# Tuning a minibinder against DNA polymerase III subunit chi

The target is DNA polymerase III subunit chi from an unclassified Oleiphilus.

Target sequence: MPRIDLYLLNEANFSEQIAFCCRLTEKALQQHSRIHIQTVDAIQNEALNSALWTFKLESFIPHSLGQNESESKTAPVIIDDKPLKSSLQKDDSLLILLRKQLPERLEDFSRLCLIIPNIEIEIQDARTLYKQLKSLGHEVHIHDLRKA

Starting binder: NVDVIEVEIDGKLRKFKQYGVDHESPLAVKALKEFLLKRGLIKDDEEAERIAREAMRKHFEKKQ

The two are predicted to dock like this:
Amino acid sequence: MPRIDLYLLNEANFSEQIAFCCRLTEKALQQHSRIHIQTVDAIQNEALNSALWTFKLESFIPHSLGQNESESKTAPVIIDDKPLKSSLQKDDSLLILLRKQLPERLEDFSRLCLIIPNIEIEIQDARTLYKQLKSLGHEVHIHDLRKA
Amino acid sequence: NVDVIEVEIDGKLRKFKQYGVDHESPLAVKALKEFLLKRGLIKDDEEAERIAREAMRKHFEKKQ
């Protein structure tokens, strides 16, 4: 079973969700050989693609879009709004889930991270995912970053 | 983990950090090229590719 972390952000916007995703990806590459980021659509793909090149002034994170299979075979980070391809799975991989549906095979990942902006509909969707994960027997570690 | 890439831009040596690529590859060149373009450090696409290829070649040559 993967370790599951849910981050509830203080900020009520999607640009901070993307920024947090970039920071989490950078940190996670110290511990994981591959990071999968499952987005909601092609617009979010491009927002994350652009952000990973430039979120720090003097560093960058090599990454591939999942439809580019040759790049994805060696990429440390793969961004895709489509279902994950089993041919791209590696041992010790992390999934950052930005879409609203769980992947078919959670057991393929050592860790799952959810990043929830402080927006009511996003929190409602996160509650649905939380219930699904609990019903499947997972322990969910909640990181509530909202200020009182 | 963190790899420091040296790039010559307008006669000045710049240093940038990258994560997760440990060998010379098309992805390594693409990543540096895209970074240089997106940061506005190089404006011409062909020049950015030439500089990225040279920088990655030199970098991984040193690690041999």

The structures here are computed, not measured, and every effect on binding is a prediction based on how a model rates the interface.

## The binder's second strand and first helix

The first variant carries F16N, on the binder's second strand, where Phe16 rests against target Glu58. It scores below the starting design, and the model cannot place it on the target with confidence. A small polar amide is probably a poor substitute for the broad ring.

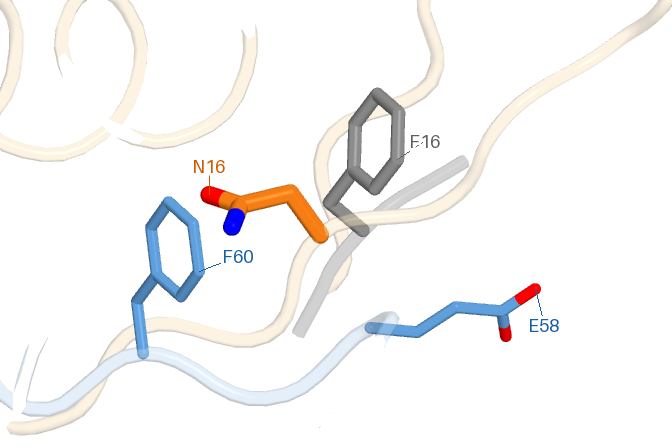
F16N near target Glu58 and Phe60, with the old side chain in gray, the new one in orange and target residues in blue. The close-ups each come from a single predicted structure, whose polar contacts are dashed; the discussion ignores those that don't recur across predictions.

Y19V, L27V and R39Y come together. On the strand, Tyr19 hydrogen-bonds to target Glu26 and touches Ile61. On the first helix, Leu27 meets target Pro62 and Ala75, while Arg39 lies against Thr54 and Leu57 and bonds to the Thr54 backbone. Predicted binding is essentially unchanged. Val19 loses the Glu26 bond but makes a backbone bond with target Phe60, Val27 adds target His63, and Tyr39 adds a bond to the target's Lys56 backbone. Gains and losses may cancel.

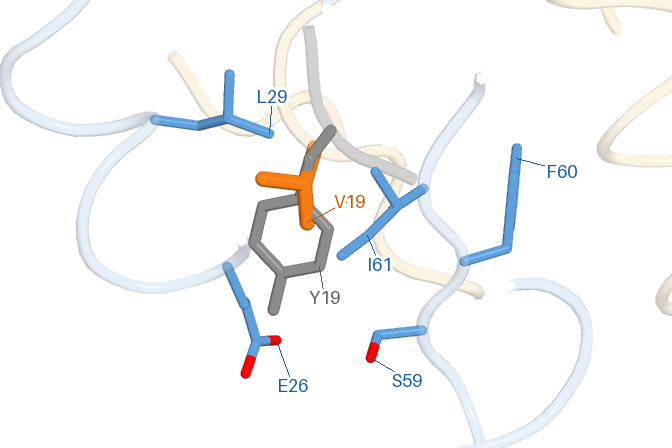
Y19V among target Glu26, Leu29, Phe60 and Ile61.

R39Q alone replaces the arginine beside target Thr54 and Leu57. This is a better predicted binder, and it becomes the incumbent. Gln39 keeps both neighbors and moves its hydrogen bond from the Thr54 backbone to that of Lys56. A shorter, neutral amide may suit this backbone better than a long cation, especially near a target lysine.

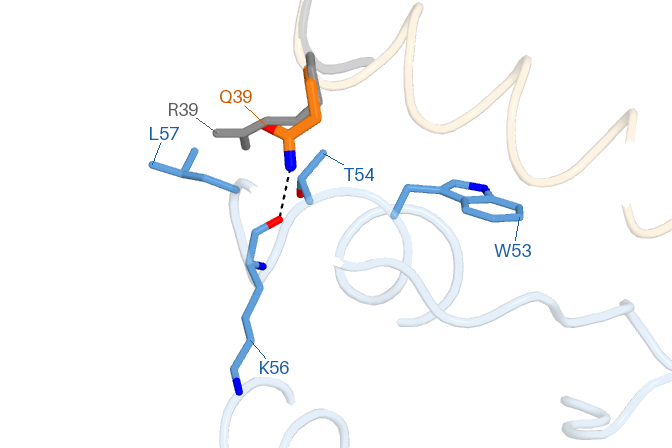
R39Q beside target Thr54, Lys56 and Leu57.

K17R alters a strand residue that touches target Ser59 and forms backbone hydrogen bonds with Glu58 and Phe60. The variant scores level with the incumbent and is not kept. Arg17 makes the same contacts, as expected where the bonding runs through the main chain.

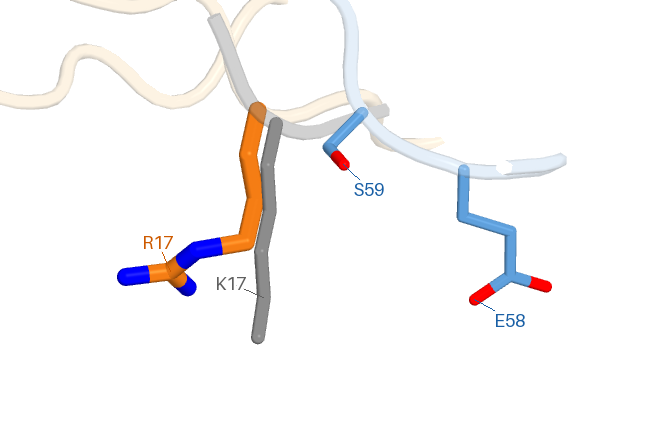
K17R next to target Glu58 and Ser59.

## Around target Phe60

Next are Q18V, G20L and L27Y. Gln18 lies against target Phe60 and Pro62, Gly20 in the adjoining loop only grazes Pro76, and Leu27 meets Pro62, Glu71 and Ala75. Predicted binding is reduced. Val18 keeps the same partners, Leu20 reaches target Leu29, Ser33 and Pro76, and Tyr27 bonds to the His63 backbone. However, binder Tyr19 loses a backbone bond to target Phe60, and binder Ala31 loses contact with that residue. Added bulk may shift the binder off Phe60, though no single mutation can be blamed.

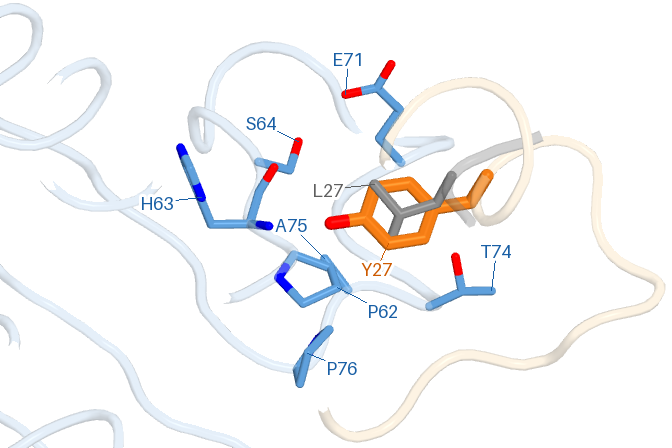
L27Y among target Pro62, His63, Glu71 and Ala75.

F35I changes a helix residue whose ring covers the target loop from Leu57 to Phe60. The variant scores far below the incumbent, and no reliable binding mode emerges. Isoleucine is also hydrophobic, so the likely problem is shape: a short, branched side chain cannot cover what a flat ring does.

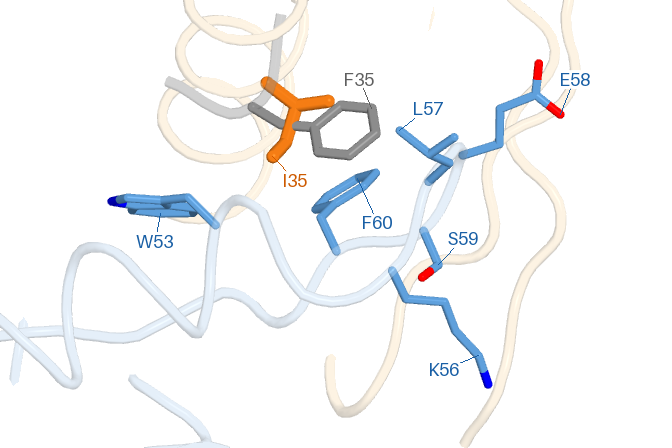
F35I facing target Trp53, Leu57 and Phe60.

F16W, L32E and E34N follow. Phe16 touches target Glu58 and Phe60, Leu32 also touches Phe60, and Glu34 leans on Trp53. The result is a much poorer predicted binder, which the model cannot dock convincingly. A carboxylate against Phe60 is a plausible cause, as is the larger ring at 16, but their effects cannot be separated.

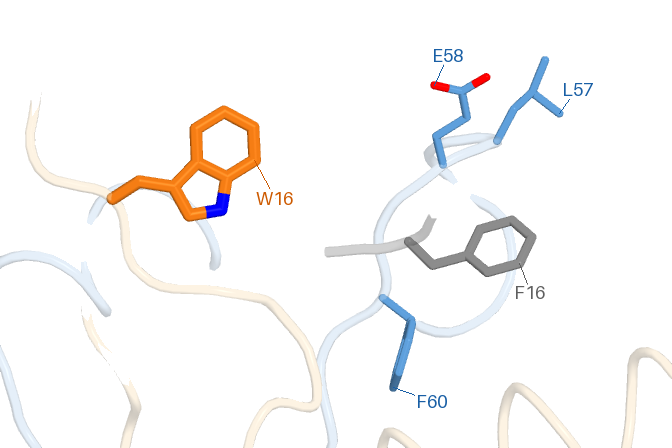
F16W near target Leu57, Glu58 and Phe60, with the variant laid onto the earlier design's pose.

## The helix against target Trp53 and Pro62

K38H replaces a helix lysine that rests on target Trp53. Predicted binding improves, and the mutation is carried forward. His38 stays on Trp53, while binder Gln39 gains a bond to that residue's backbone. Farther off, binder Tyr19 and Ser25 pick up target Leu29 and Thr74, respectively. A compact ring may settle against the indole better than a flexible lysine does.

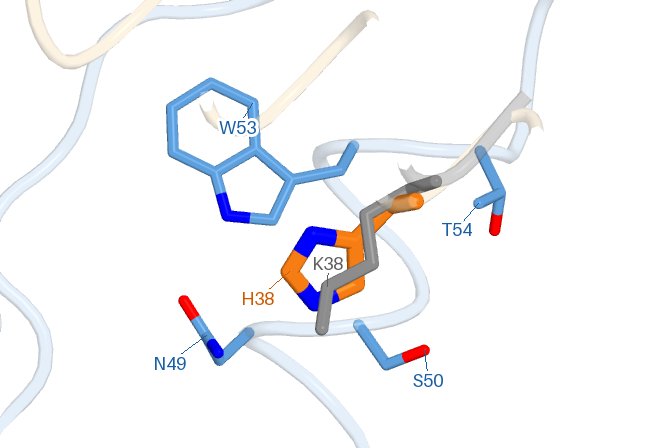
K38H beside target Ser50, Trp53 and Thr54.

L27F enlarges the leucine that meets target Pro62, His63 and Ala75. It scores below the incumbent. Phe27 extends to target Ser64, Glu71 and Pro76, but binder Phe16 loses target Phe60, Tyr19 loses target Leu29, and Ser25 loses a bond to target Thr74. The wider reach seems to cost contacts elsewhere.

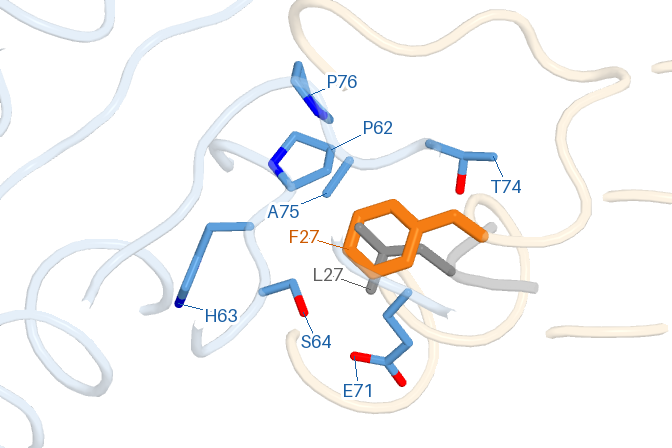
L27F among target Pro62, His63, Ser64, Glu71, Ala75 and Pro76.

Another variant combines F16A, A31E and E34K. Phe16 touches target Glu58 and Phe60, Ala31 nestles among Trp53, Phe60 and Pro62, and Glu34 lies on Trp53. Predicted binding falls sharply. Lys34 stays on Trp53, and Ala16 retains only Phe60. Glu31 hydrogen-bonds to Trp53 and the His63 backbone but leaves Phe60, and binder Tyr19 loses its backbone bond there. Forcing a charge into this snug, nonpolar spot probably hurts, though the missing ring at 16 may matter too.

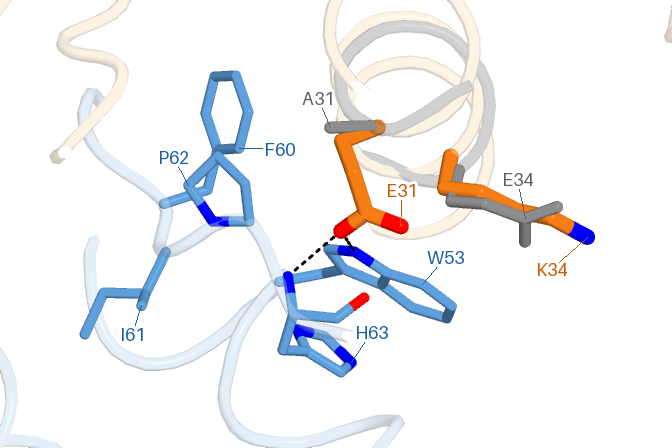
A31E and E34K near target Trp53, Phe60, Pro62 and His63.

With F35M, a flexible chain replaces the ring that, in this incumbent, touches target Trp53 and Phe60. This variant is a far poorer predicted binder. Met35 keeps Phe60 but loses Trp53, and binder Ser25 and Leu27 let go of target Thr74 and His63, respectively. Together with the isoleucine result, this suggests that position 35 needs an aromatic ring and that hydrophobicity is not enough.

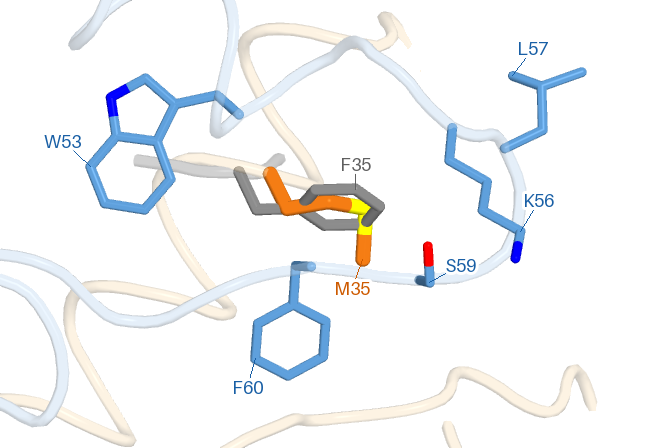
F35M facing target Trp53, Leu57 and Phe60.

L27M, L32F and Q39R all sit on the helix. Leu27 meets target Pro62, His63 and Ala75, Leu32 touches Phe60, and Gln39 bonds to the backbones of Trp53 and Lys56. The combination scores below the incumbent. Met27 adds target Glu71 and Phe32 stays on Phe60, while binder Phe16 loses Phe60. Arg39 trades glutamine's bonds for one to the Leu57 backbone. Undoing R39Q probably contributes, and crowding around Phe60 may as well.

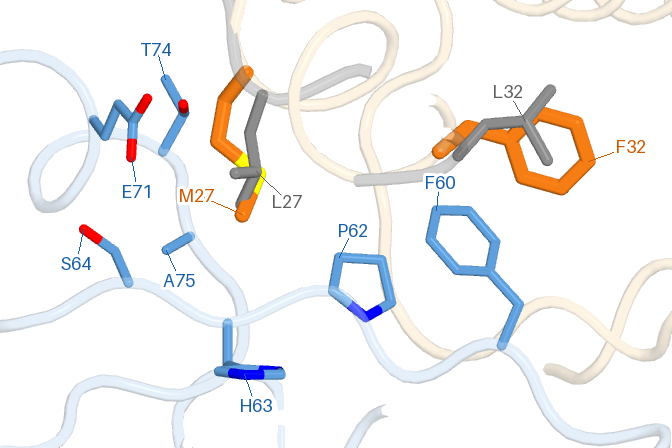
L27M and L32F near target Phe60, Pro62, His63, Glu71 and Ala75.

## From target Glu26 to Pro76

Q18M changes the strand glutamine lying against target Phe60 and Pro62. The variant scores above the incumbent and takes its place. Met18 has the same partners, and its nonpolar chain probably matches those rings better than an amide does. The gain comes even though binder Tyr19 loses its hydrogen bond to target Glu26.

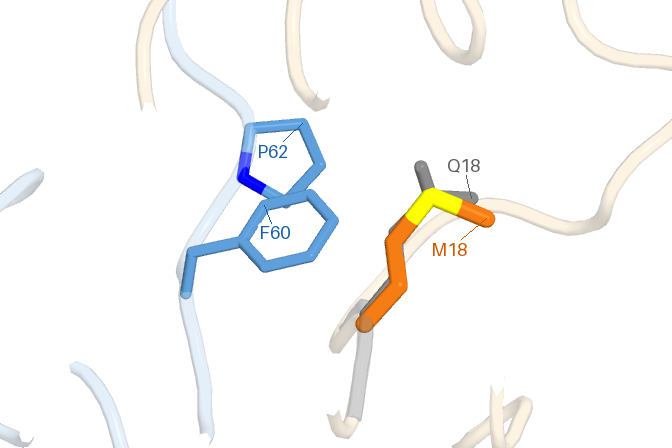
Q18M against target Phe60 and Pro62.

L27F now goes into this new background, where Leu27 touches target Glu71 and Ala75. Predicted binding holds steady, so leucine stays. Phe27 adds target Pro62, His63 and Pro76, and binder Tyr19 regains its bond to target Glu26, but binder Val21 and Ala31 lose target Pro76 and Phe60, respectively. Again the ring appears to trade some contacts for others, with a balance that depends on the background.

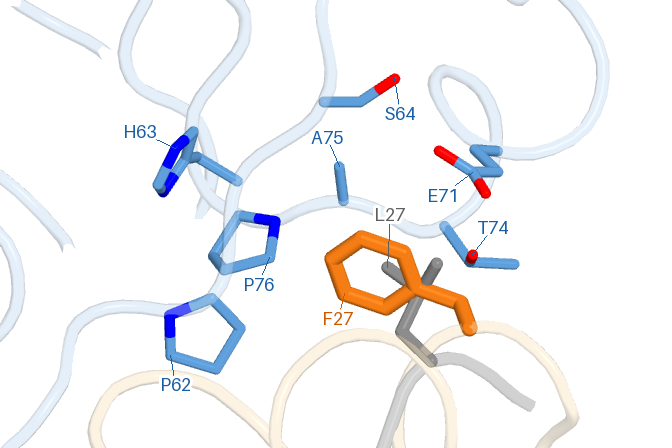
L27F in the Met18 background, among target Pro62, His63, Glu71, Ala75 and Pro76.

Y19H, V21M and K30W span strand, loop and helix. Tyr19 touches target Glu26 and Ser59 and bonds to the Phe60 backbone, Val21 sits on Pro62 and Pro76, and Lys30 forms a salt bridge with Glu71. Predicted binding is improved, and all three are carried forward. His19 keeps the backbone bond, hydrogen-bonds to Glu26 and touches Ile61. Met21 stays on the prolines, and Trp30 gives up the salt bridge to lie against target Trp53. A better polar fit at 19 or fuller nonpolar packing could explain the gain.

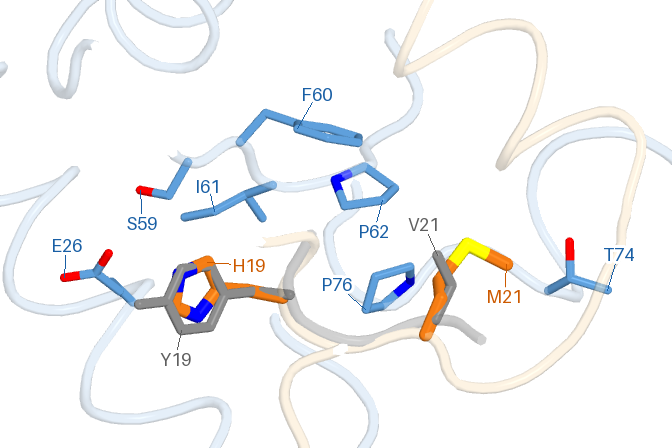
Y19H and V21M near target Glu26, Phe60, Ile61, Pro62 and Pro76.

## Beside target Trp53, Phe60 and Glu58

W30N swaps the tryptophan resting on target Trp53 for a small amide. The two designs score about the same, and Trp30 remains. Asn30 has no consistent target partner, while binder Phe35 picks up target Leu57. The tryptophan contact looks dispensable, which hints that the previous gain owes more to positions 19 or 21.

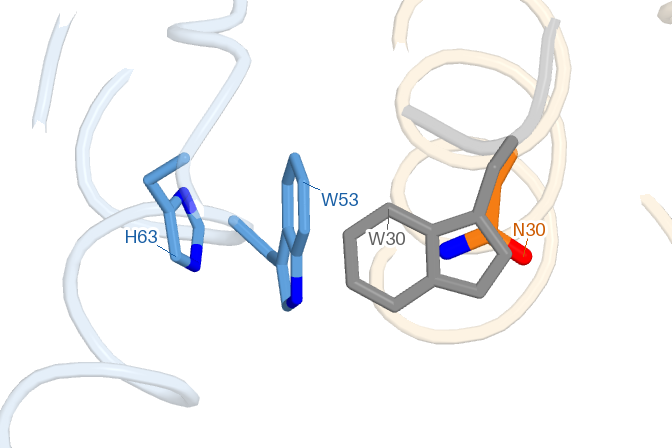
W30N near target Trp53 and His63.

L32G removes a helix side chain that touches target Phe60. This makes a poorer predicted binder. Gly32 only brushes Phe60, and binder Leu27 loses target Pro62. The mutation probably leaves a gap beside the ring, and glycine may also loosen the helix.

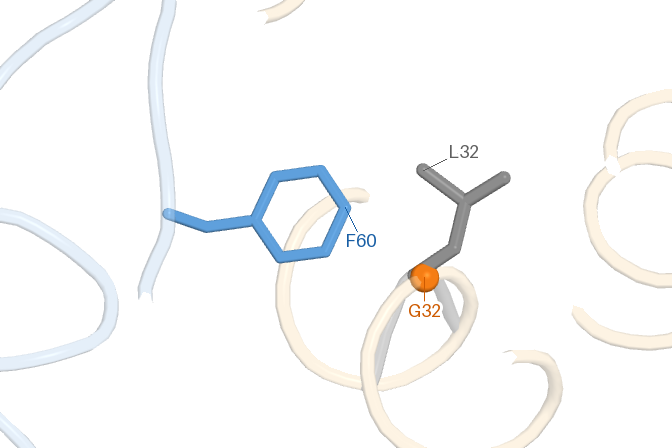
L32G beside target Phe60.

K15H alters a strand lysine that only skims target Glu58. Predicted binding is about the same, and the incumbent stands. His15 is just as marginal a contact, which probably explains the indifference.

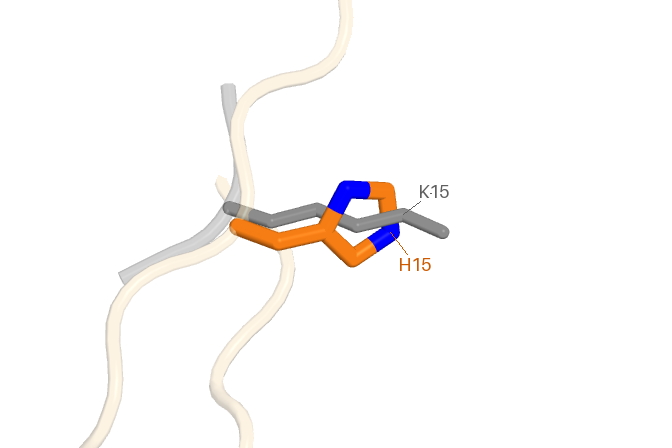
K15H, with no target residue close enough to be drawn.

## The resulting complex

The best design carries Q18M, Y19H, V21M, K30W, K38H and R39Q. It is a far better predicted binder than the start, and its interface is modelled with confidence.

Final binder: NVDVIEVEIDGKLRKFKMHGMDHESPLAVWALKEFLLHQGLIKDDEEAERIAREAMRKHFEKKQ

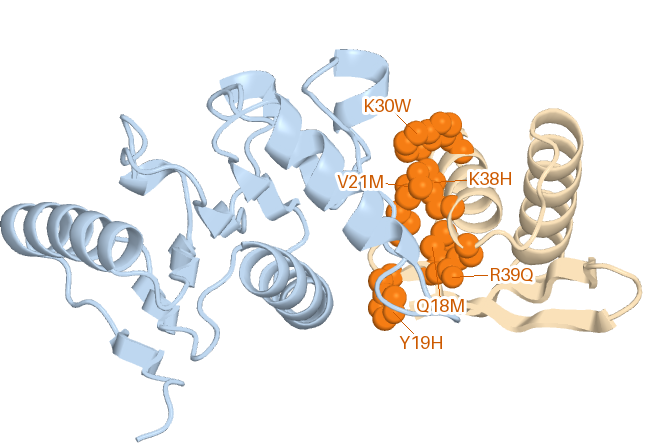
The whole final complex, with the target in pale blue, the binder in pale orange and side chains that differ from the start as orange spheres.

## What this target wants

The predictions favor a binder that pairs a strand with the backbone of target Glu58 and Phe60, through positions 17 and 19, and surrounds Phe60 with nonpolar side chains. Binder Phe35 has the strongest case, since neither aliphatic substitute comes close. Phe16, Met18 and Leu32 are each favored over the alternative tested alone. Position 31 probably should stay small and nonpolar, although that evidence comes from a combined variant.

Beside target Trp53 and the nearby backbone, the predictions prefer histidine at binder position 38 and glutamine at 39 to lysine and arginine. His19, bonding to target Glu26, and Met21, on the target's prolines, are favored as part of a group. Leucine suffices at 27, while positions 15, 17 and 30 tolerate the single swaps tried.

The modelled results argue against losing the ring at 35, shrinking 16 or 32, and probably against placing charges at 31 or 32. They also give no reason to add bulk at 27, where extra contacts come with losses around target Phe60.